The target is a bacterial 6,7-dimethyl-8-ribityllumazine synthase: MRTHLPAGRIVVLRSSYHANITNALLDGAVAELRSQGIAESQIDIVDVPGAFELPVAAARVAKRLTVDVVVAIGAVVRGETPHFDFICQSCSQGLSRVAESTGKPVAFGVITANTVEQAYERAGGRVGNKGQEAARAALELFDSIKKWEQQQASGS

The starting design is a minibinder of 66 residues: SYRRYRTDNRYIMRLIRLLRRYREAGRPIPWEEVRRILRAPVSPDGRRGLREILREFERYDRELAQ

Co-folded model of the target and the binder:
Amino acid sequence: MRTHLPAGRIVVLRSSYHANITNALLDGAVAELRSQGIAESQIDIVDVPGAFELPVAAARVAKRLTVDVVVAIGAVVRGETPHFDFICQSCSQGLSRVAESTGKPVAFGVITANTVEQAYERAGGRVGNKGQEAARAALELFDSIKKWEQQQASGS
Amino acid sequence: SYRRYRTDNRYIMRLIRLLRRYREAGRPIPWEEVRRILRAPVSPDGRRGLREILREFERYDRELAQ
Repeated sequence: MRTHLPAGRIVVLRSSYHANITNALLDGAVAELRSQGIAESQIDIVDVPGAFELPVAAARVAKRLTVDVVVAIGAVVRGETPHFDFICQSCSQGLSRVAESTGKPVAFGVITANTVEQAYERAGGRVGNKGQEAARAALELFDSIKKWEQQQASGS
Repeated sequence: SYRRYRTDNRYIMRLIRLLRRYREAGRPIPWEEVRRILRAPVSPDGRRGLREILREFERYDRELAQ
């Protein structure tokens, strides 16, 4: 299905808050990238303190010409902070703005869950791995855009 | 390394599956089994995760007792 892979760098941003969850998400994301043919040498991992910092980090790395894709990894669980909805909204809107302003895939591998149990289930439990899913979606988007661009260059 | 989460999460998921099974059956927390899992050789992050899960399920038990 995919015939166009990023030749540049893929930056995976890892939130350190809820490290056991975010490390499982990171592992899923990296495994997916590698299974699709991305070389380990193309993958950079950049740490941030928490999900609130993901947008600014994404903005800084996505502006670099050598970066083709960003995968944001984080976990936000309701009840741990009185600002759950604010953090989730700030994170999702900020990452979307980076993707729109750079034209690059910025994948949302951020768990937003009502309980810690639910978060673990989405980080390699019975529901799956949100980091893997985000990485897959980013590569799908990259391929779709490149297919369209290639058709434009051929005069179609 | 960041890969130590795998052992931690194996025990955390074991605790989740145990507590969920008893919750779904309407049975009280199986403290003897829980304590065995809580003694698992996990990292500080793993210890925190186990305690977070147990705290969540304890709140559920209190709410059901009303």

The site spans two helical stretches of the target. One presents N20, N23, A24, L26 and the acidic D27. The other presents V116 and the ring of Y120 beside the acidic E117 and E121, then runs into a loop from A123 to R126. The binder lays helix 1 across both stretches and brings helix 3 against the second. All structures and outcomes here are computed, so any effect on binding is a prediction and not a measurement. Each mutant is made from, and compared with, the best design so far, called the baseline.

The substitution G49D comes out ahead of the starting design in the prediction. Glycine at this position of helix 3 only grazes target Y120. Aspartate rests against target V116 and Y120 and forms a hydrogen bond with the tyrosine. The gain probably comes from filling a small gap with a side chain that can also accept a bond from the phenolic hydroxyl. This mutant becomes the baseline.

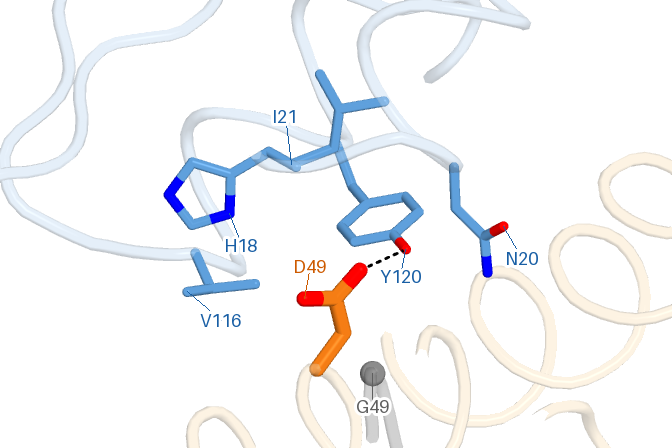
G49D beside target H18, N20, I21, V116 and Y120, with the old side chain in gray, the new one in orange and target residues in blue. These views use one predicted model apiece and draw its polar contacts as dashes; the text counts only contacts that most of the models share.

Combining I12A, R23E, I53E and F57M puts the binder far behind, with no dependable bound structure. In the baseline, both isoleucines touch target Y120, while R23 forms a salt bridge with target E117 and F57 lies against it. Removing nonpolar surface and adding two carboxylates near an acidic patch are plausible causes, though their shares cannot be separated.

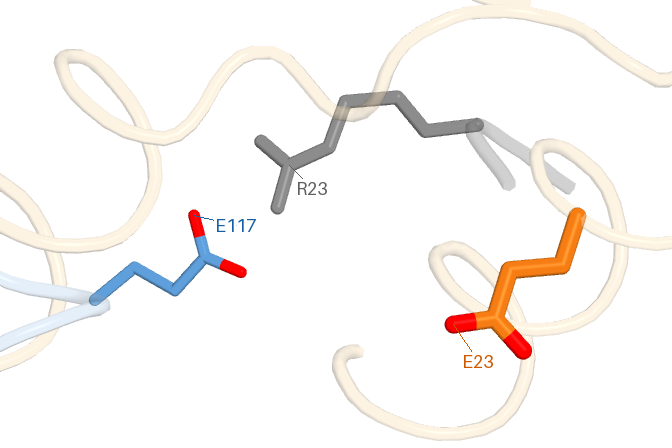
R23E near target E117, with the mutant laid onto the baseline's pose.

The mutant carrying Y5H, D8Q, R23V and I53F also falls far behind in the prediction, and its placement is uncertain. Binder Y5 ordinarily stretches across target N20, N23, A24 and D27, while D8 hydrogen-bonds to N20. Both are altered, valine cannot keep the salt bridge to target E117, and phenylalanine adds bulk beside target V116. Disturbing both halves of the site together may be too much.

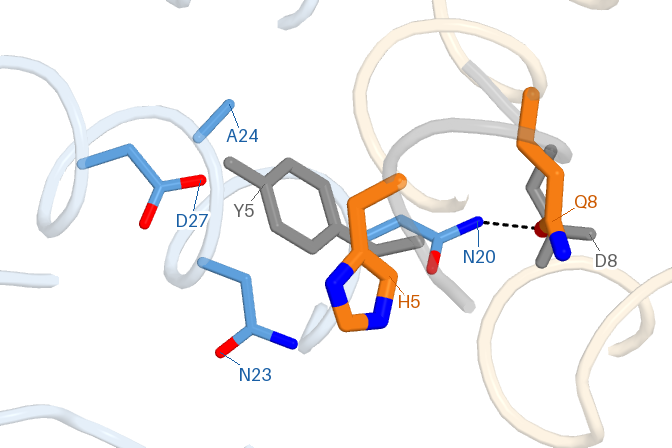
Y5H and D8Q with target N20, N23, A24 and D27.

With Y5L, N9H, D49E and F57Y, the design comes out behind. Several hydrogen bonds appear: H9 to the backbone of target A123, E49 to target H18, and Y57 to target E117. Leucine at position 5, however, reaches only target A19 and N23, giving up the tyrosine's bond to D27, and binder Y2 leaves target L26. The new polar contacts apparently do not repay what is lost.

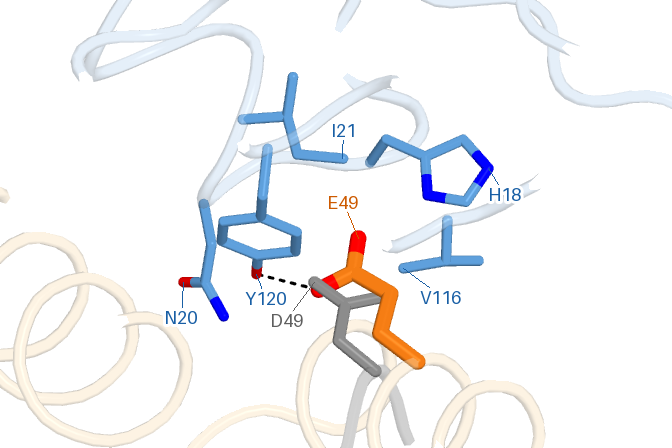
D49E among target H18, N20, I21, V116 and Y120.

The helix 1 substitutions D8N, N9E, I12L and R23I together land far behind. No reliable complex emerges, so only the old contacts offer clues. Binder D8 and N9 both hydrogen-bond to target N20, I12 meets target Y120, and R23 pairs with target E117. Losing that charge pair while reshaping the other contacts could account for the result.

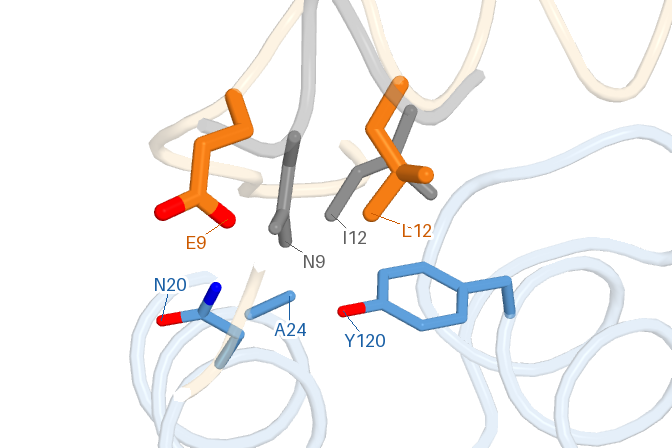
N9E and I12L near target N20, A24 and Y120, with the mutant superimposed on the baseline's pose.

On its own, D8E comes out behind in the prediction. Glutamate touches target N20 and hydrogen-bonds to it, as aspartate does, but the neighboring binder residue N9 loses its bond to the N20 backbone. Since the charge is unchanged, the likely cause is length: an extra methylene may shift the local fit enough to cost a neighbor its contact.

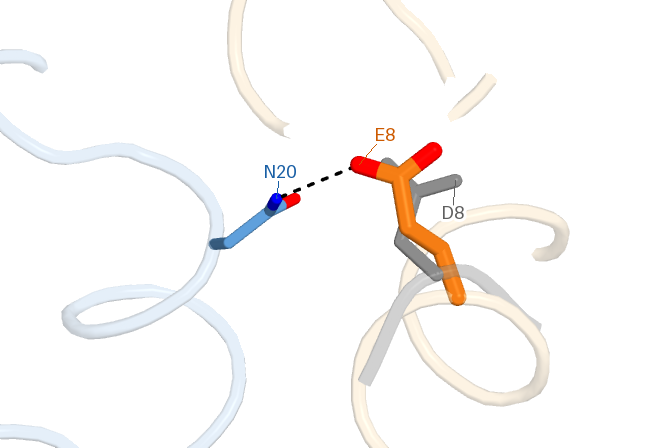
D8E next to target N20.

The prediction places the combination of Y5K, I16M, R20Q and E56M far behind. Lysine trades the tyrosine's broad footprint for a glancing contact with target N23. Q20 makes hydrogen bonds to target E117 and E121 where arginine makes salt bridges, and M56 loses the glutamate's bond to the backbone of target V116. There are gains, as M16 reaches target E121, binder M13 meets the target loop and binder E24 pairs with target R126, but these seem too small to compensate.

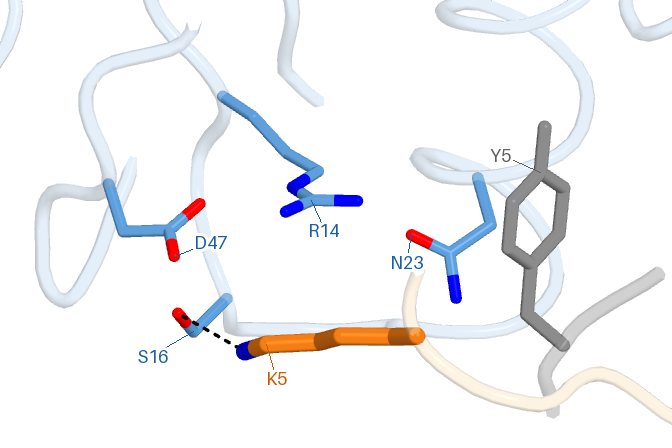
Y5K with target R14, S16, N23 and D47, the old binder laid onto the new pose.

D45E finishes about level with the baseline. The original aspartate, in helix 3, only brushes target A19 and N20, whereas glutamate settles against N20 and hydrogen-bonds to the A19 backbone. The cost of ordering and desolvating a longer side chain may cancel the benefit. The substitution is not carried forward.

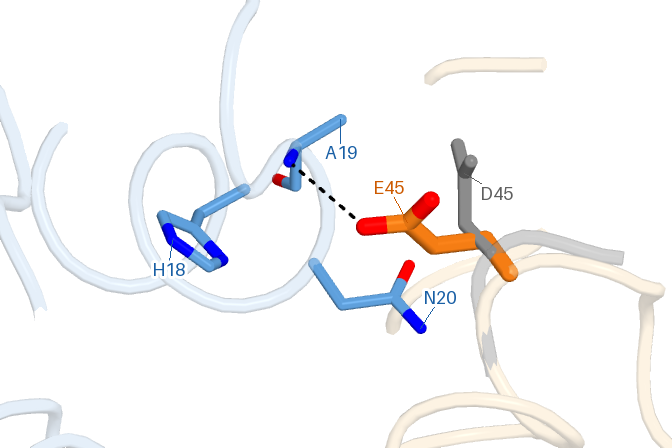
D45E alongside target H18, A19 and N20.

A mutant with Y2R, I16L, P41G and D49A trails far behind and cannot be placed on the target with any certainty. Alanine removes the hydrogen bond from position 49 to target Y120, and leucine changes the shape presented to target E117 and Y120. The replaced Y2 contacts target N23, L26 and D27. Binder P41 has no lasting target contact, but glycine could loosen its loop. Any of these may contribute.

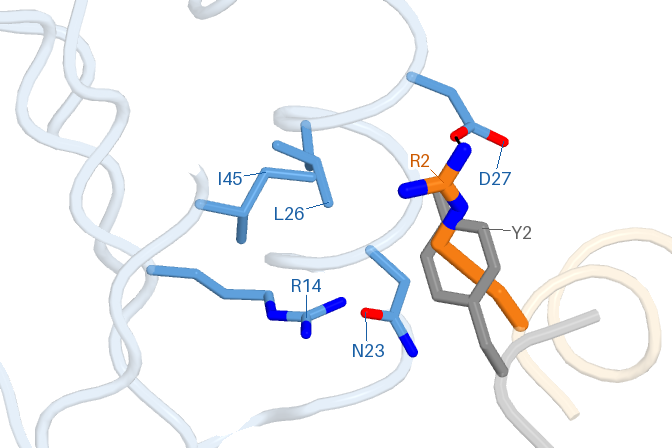
Y2R with target R14, N23, L26, D27 and I45.

The single substitution I53A leaves the design behind in the prediction. Isoleucine in helix 3 sits against target V116 and Y120, while alanine scarcely reaches V116, and binder F57 also loses touch with target E117. This suggests that nonpolar bulk at position 53 helps seat the helix on the target's hydrophobic patch.

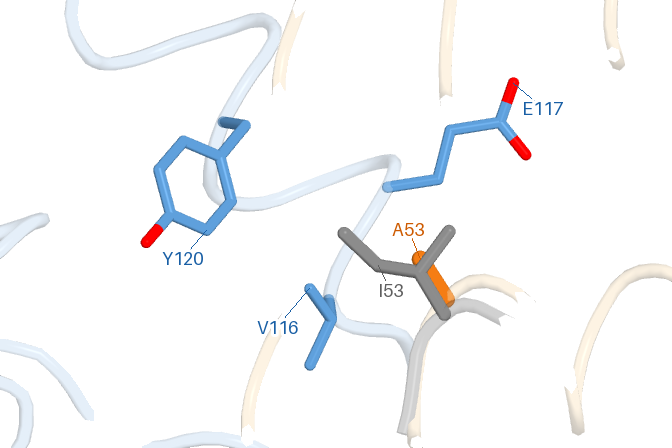
I53A facing target V116, E117 and Y120.

N9F comes out roughly even with the baseline. Asparagine hydrogen-bonds to the backbone of target N20 and touches Y120. Phenylalanine gives up that bond but spreads over target A24, Y120, A123 and G124, and binder M13 gains a contact with target G125. Wider packing appears to be a fair exchange for the polar bond. The baseline keeps its asparagine.

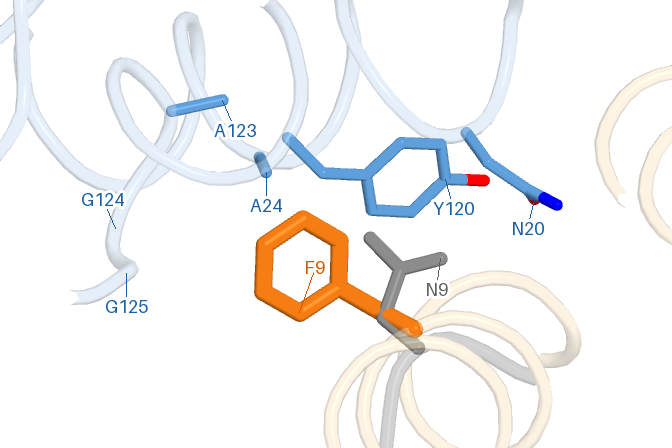
N9F among target N20, A24, Y120, A123, G124 and G125.

Together, R6K, R20N, D49I and I53F drop far behind in the prediction, without a trustworthy binding arrangement. Lysine retains the charge that R6 offers target D27, but asparagine cannot replace the salt bridges from R20 to target E117 and E121. In helix 3, isoleucine cannot hydrogen-bond to target Y120, and the enlarged side chains at 49 and 53 may compete for room over target V116.

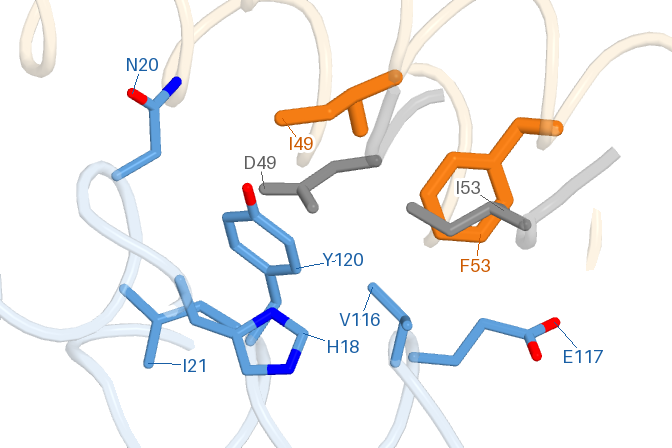
D49I and I53F with target H18, N20, I21, V116, E117 and Y120.

For Y5W, the prediction is essentially a tie. Tryptophan covers the same target residues as tyrosine, N20, N23, A24 and D27, although the hydrogen bond to D27 disappears and binder Y2 loses its contacts with target N23 and L26. A broad aromatic face therefore seems to matter more here than the hydroxyl. Tyrosine stays in the baseline.

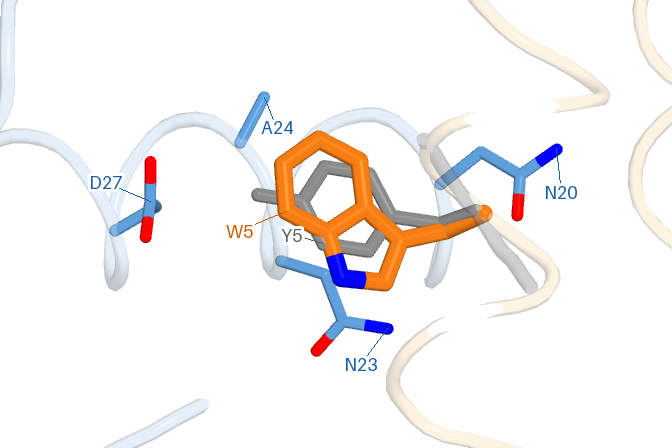
Y5W against target N20, N23, A24 and D27.

The set Y5N, D8I, D49N and F57L comes out far behind, and its position on the target is unresolved. Asparagine lacks the broad ring of Y5, and isoleucine cannot reproduce the hydrogen bond from D8 to target N20. Position 49 loses its charge beside target Y120, and position 57 its ring beside target E117. The helix 1 losses are reasonable suspects, but this mutant does not isolate them.

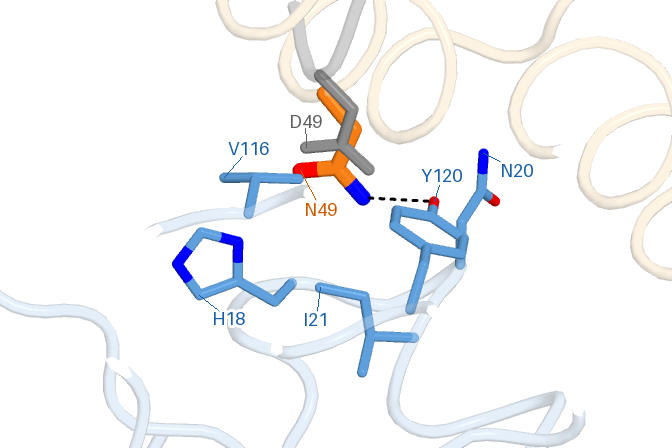
D49N near target H18, N20, I21, V116 and Y120.

I16W alone sends the design far behind in the prediction. The isoleucine lies in helix 1 against target E117 and Y120, and with tryptophan in its place no credible complex is found. There are no new contacts to inspect, but the simplest inference is that the indole is too large for a closely fitted position.

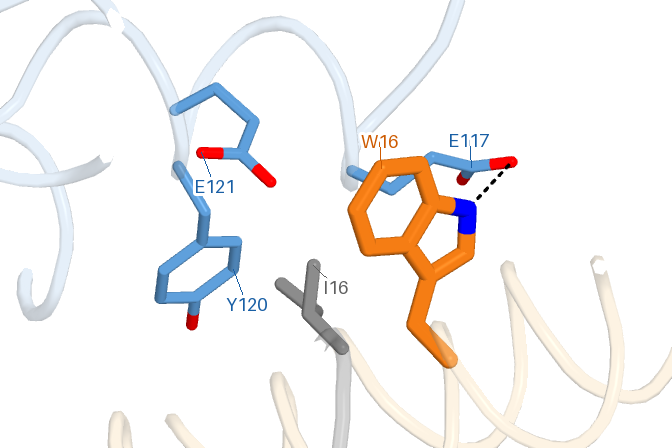
I16W beside target E117, Y120 and E121.

The mutant combining Y2R, N9F, G26R and F57Q comes out ahead in the prediction. R2 keeps the tyrosine's contact with target L26 and replaces its hydrogen bond to target D27 with a salt bridge, despite the nearby positive charge of target R14. F9 again covers target A24, Y120, A123 and G124. Q57 gives up the contact with target E117, and loop position 26 has no stable partner on the target before or after. Since N9F alone is about neutral, the gain probably involves the other substitutions or their combination, with the new salt bridge one candidate. All four pass into the baseline.

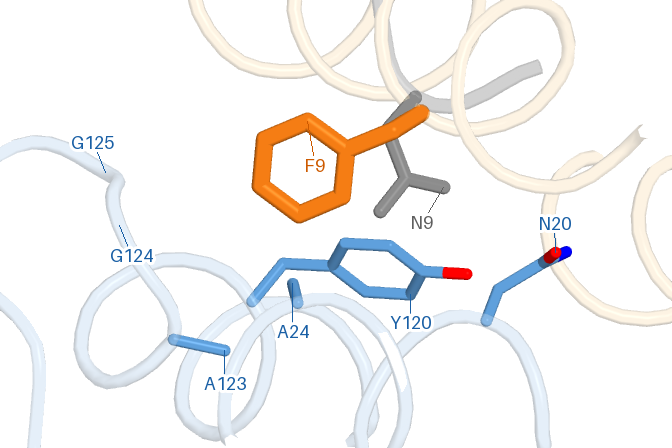
N9F in this mutant, with target N20, A24, Y120, A123, G124 and G125.

Against that baseline, Y5V, D8N, M13E and I53F together fall far behind. Of the tyrosine's contacts, valine keeps only target N23, and N8 loses the hydrogen bond to target N20. E13 no longer touches target Y120, F53 leaves target V116, and binder E56 loses both its packing against V116 and its bond to the backbone of target E117. The interface thins on both helices, which likely explains the size of the setback.

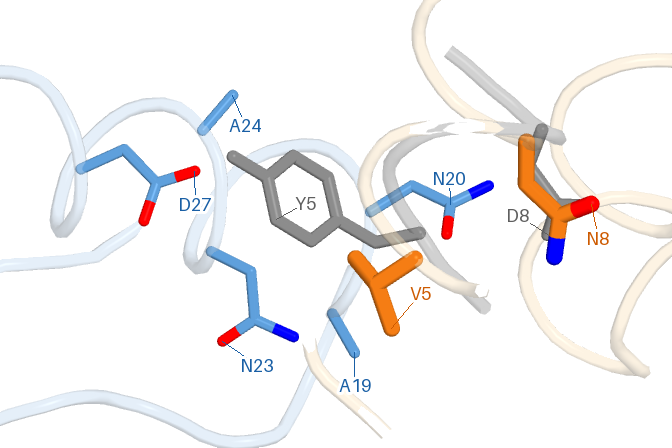
Y5V and D8N with target A19, N20, N23, A24 and D27.

The best design overall carries Y2R, N9F, G26R, G49D and F57Q. It comes out far ahead of the starting design in the prediction, and its interface is modelled with confidence.

Its sequence is: SRRRYRTDFRYIMRLIRLLRRYREARRPIPWEEVRRILRAPVSPDGRRDLREILREQERYDRELAQ

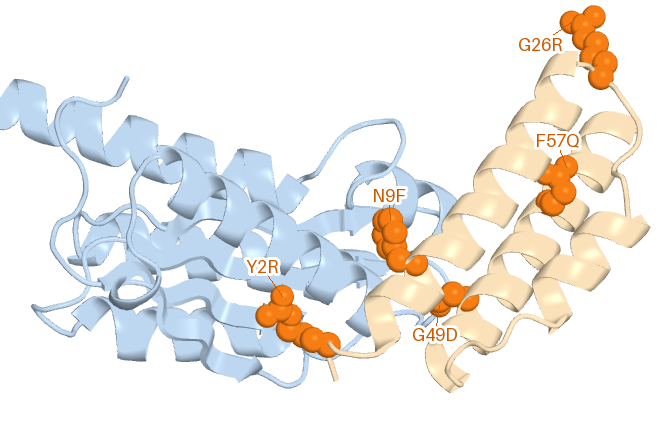
The whole final complex, with the target in pale blue, the binder in pale orange and the side chains that differ from the start as orange spheres.

The predictions favor a binder that surrounds target V116 and Y120 with nonpolar side chains of moderate size, here I12, M13, I16 and I53. Single substitutions argue against much more bulk at 16 or much less at 53. An aspartate at 49 adds a hydrogen bond to target Y120 and is the one gain shown in isolation, while E56 bonds to the target backbone at V116 and E117. Along target N20 to D27, the preference is for a large aromatic residue at 5, either tyrosine or tryptophan, and for aspartate over glutamate at 8. Position 9 accepts asparagine or phenylalanine, and position 57 need not be aromatic.

Around this core, the favored design meets the target's acids with arginines: R2 and R6 at D27, R20 at E121, and R23 at E117. Support for these pairs is less direct, because they change only alongside other substitutions. The predictions discourage shrinking the ring at 5, crowding or hollowing out the contacts around target Y120, and combinations that remove positive charge opposite target E117 and E121.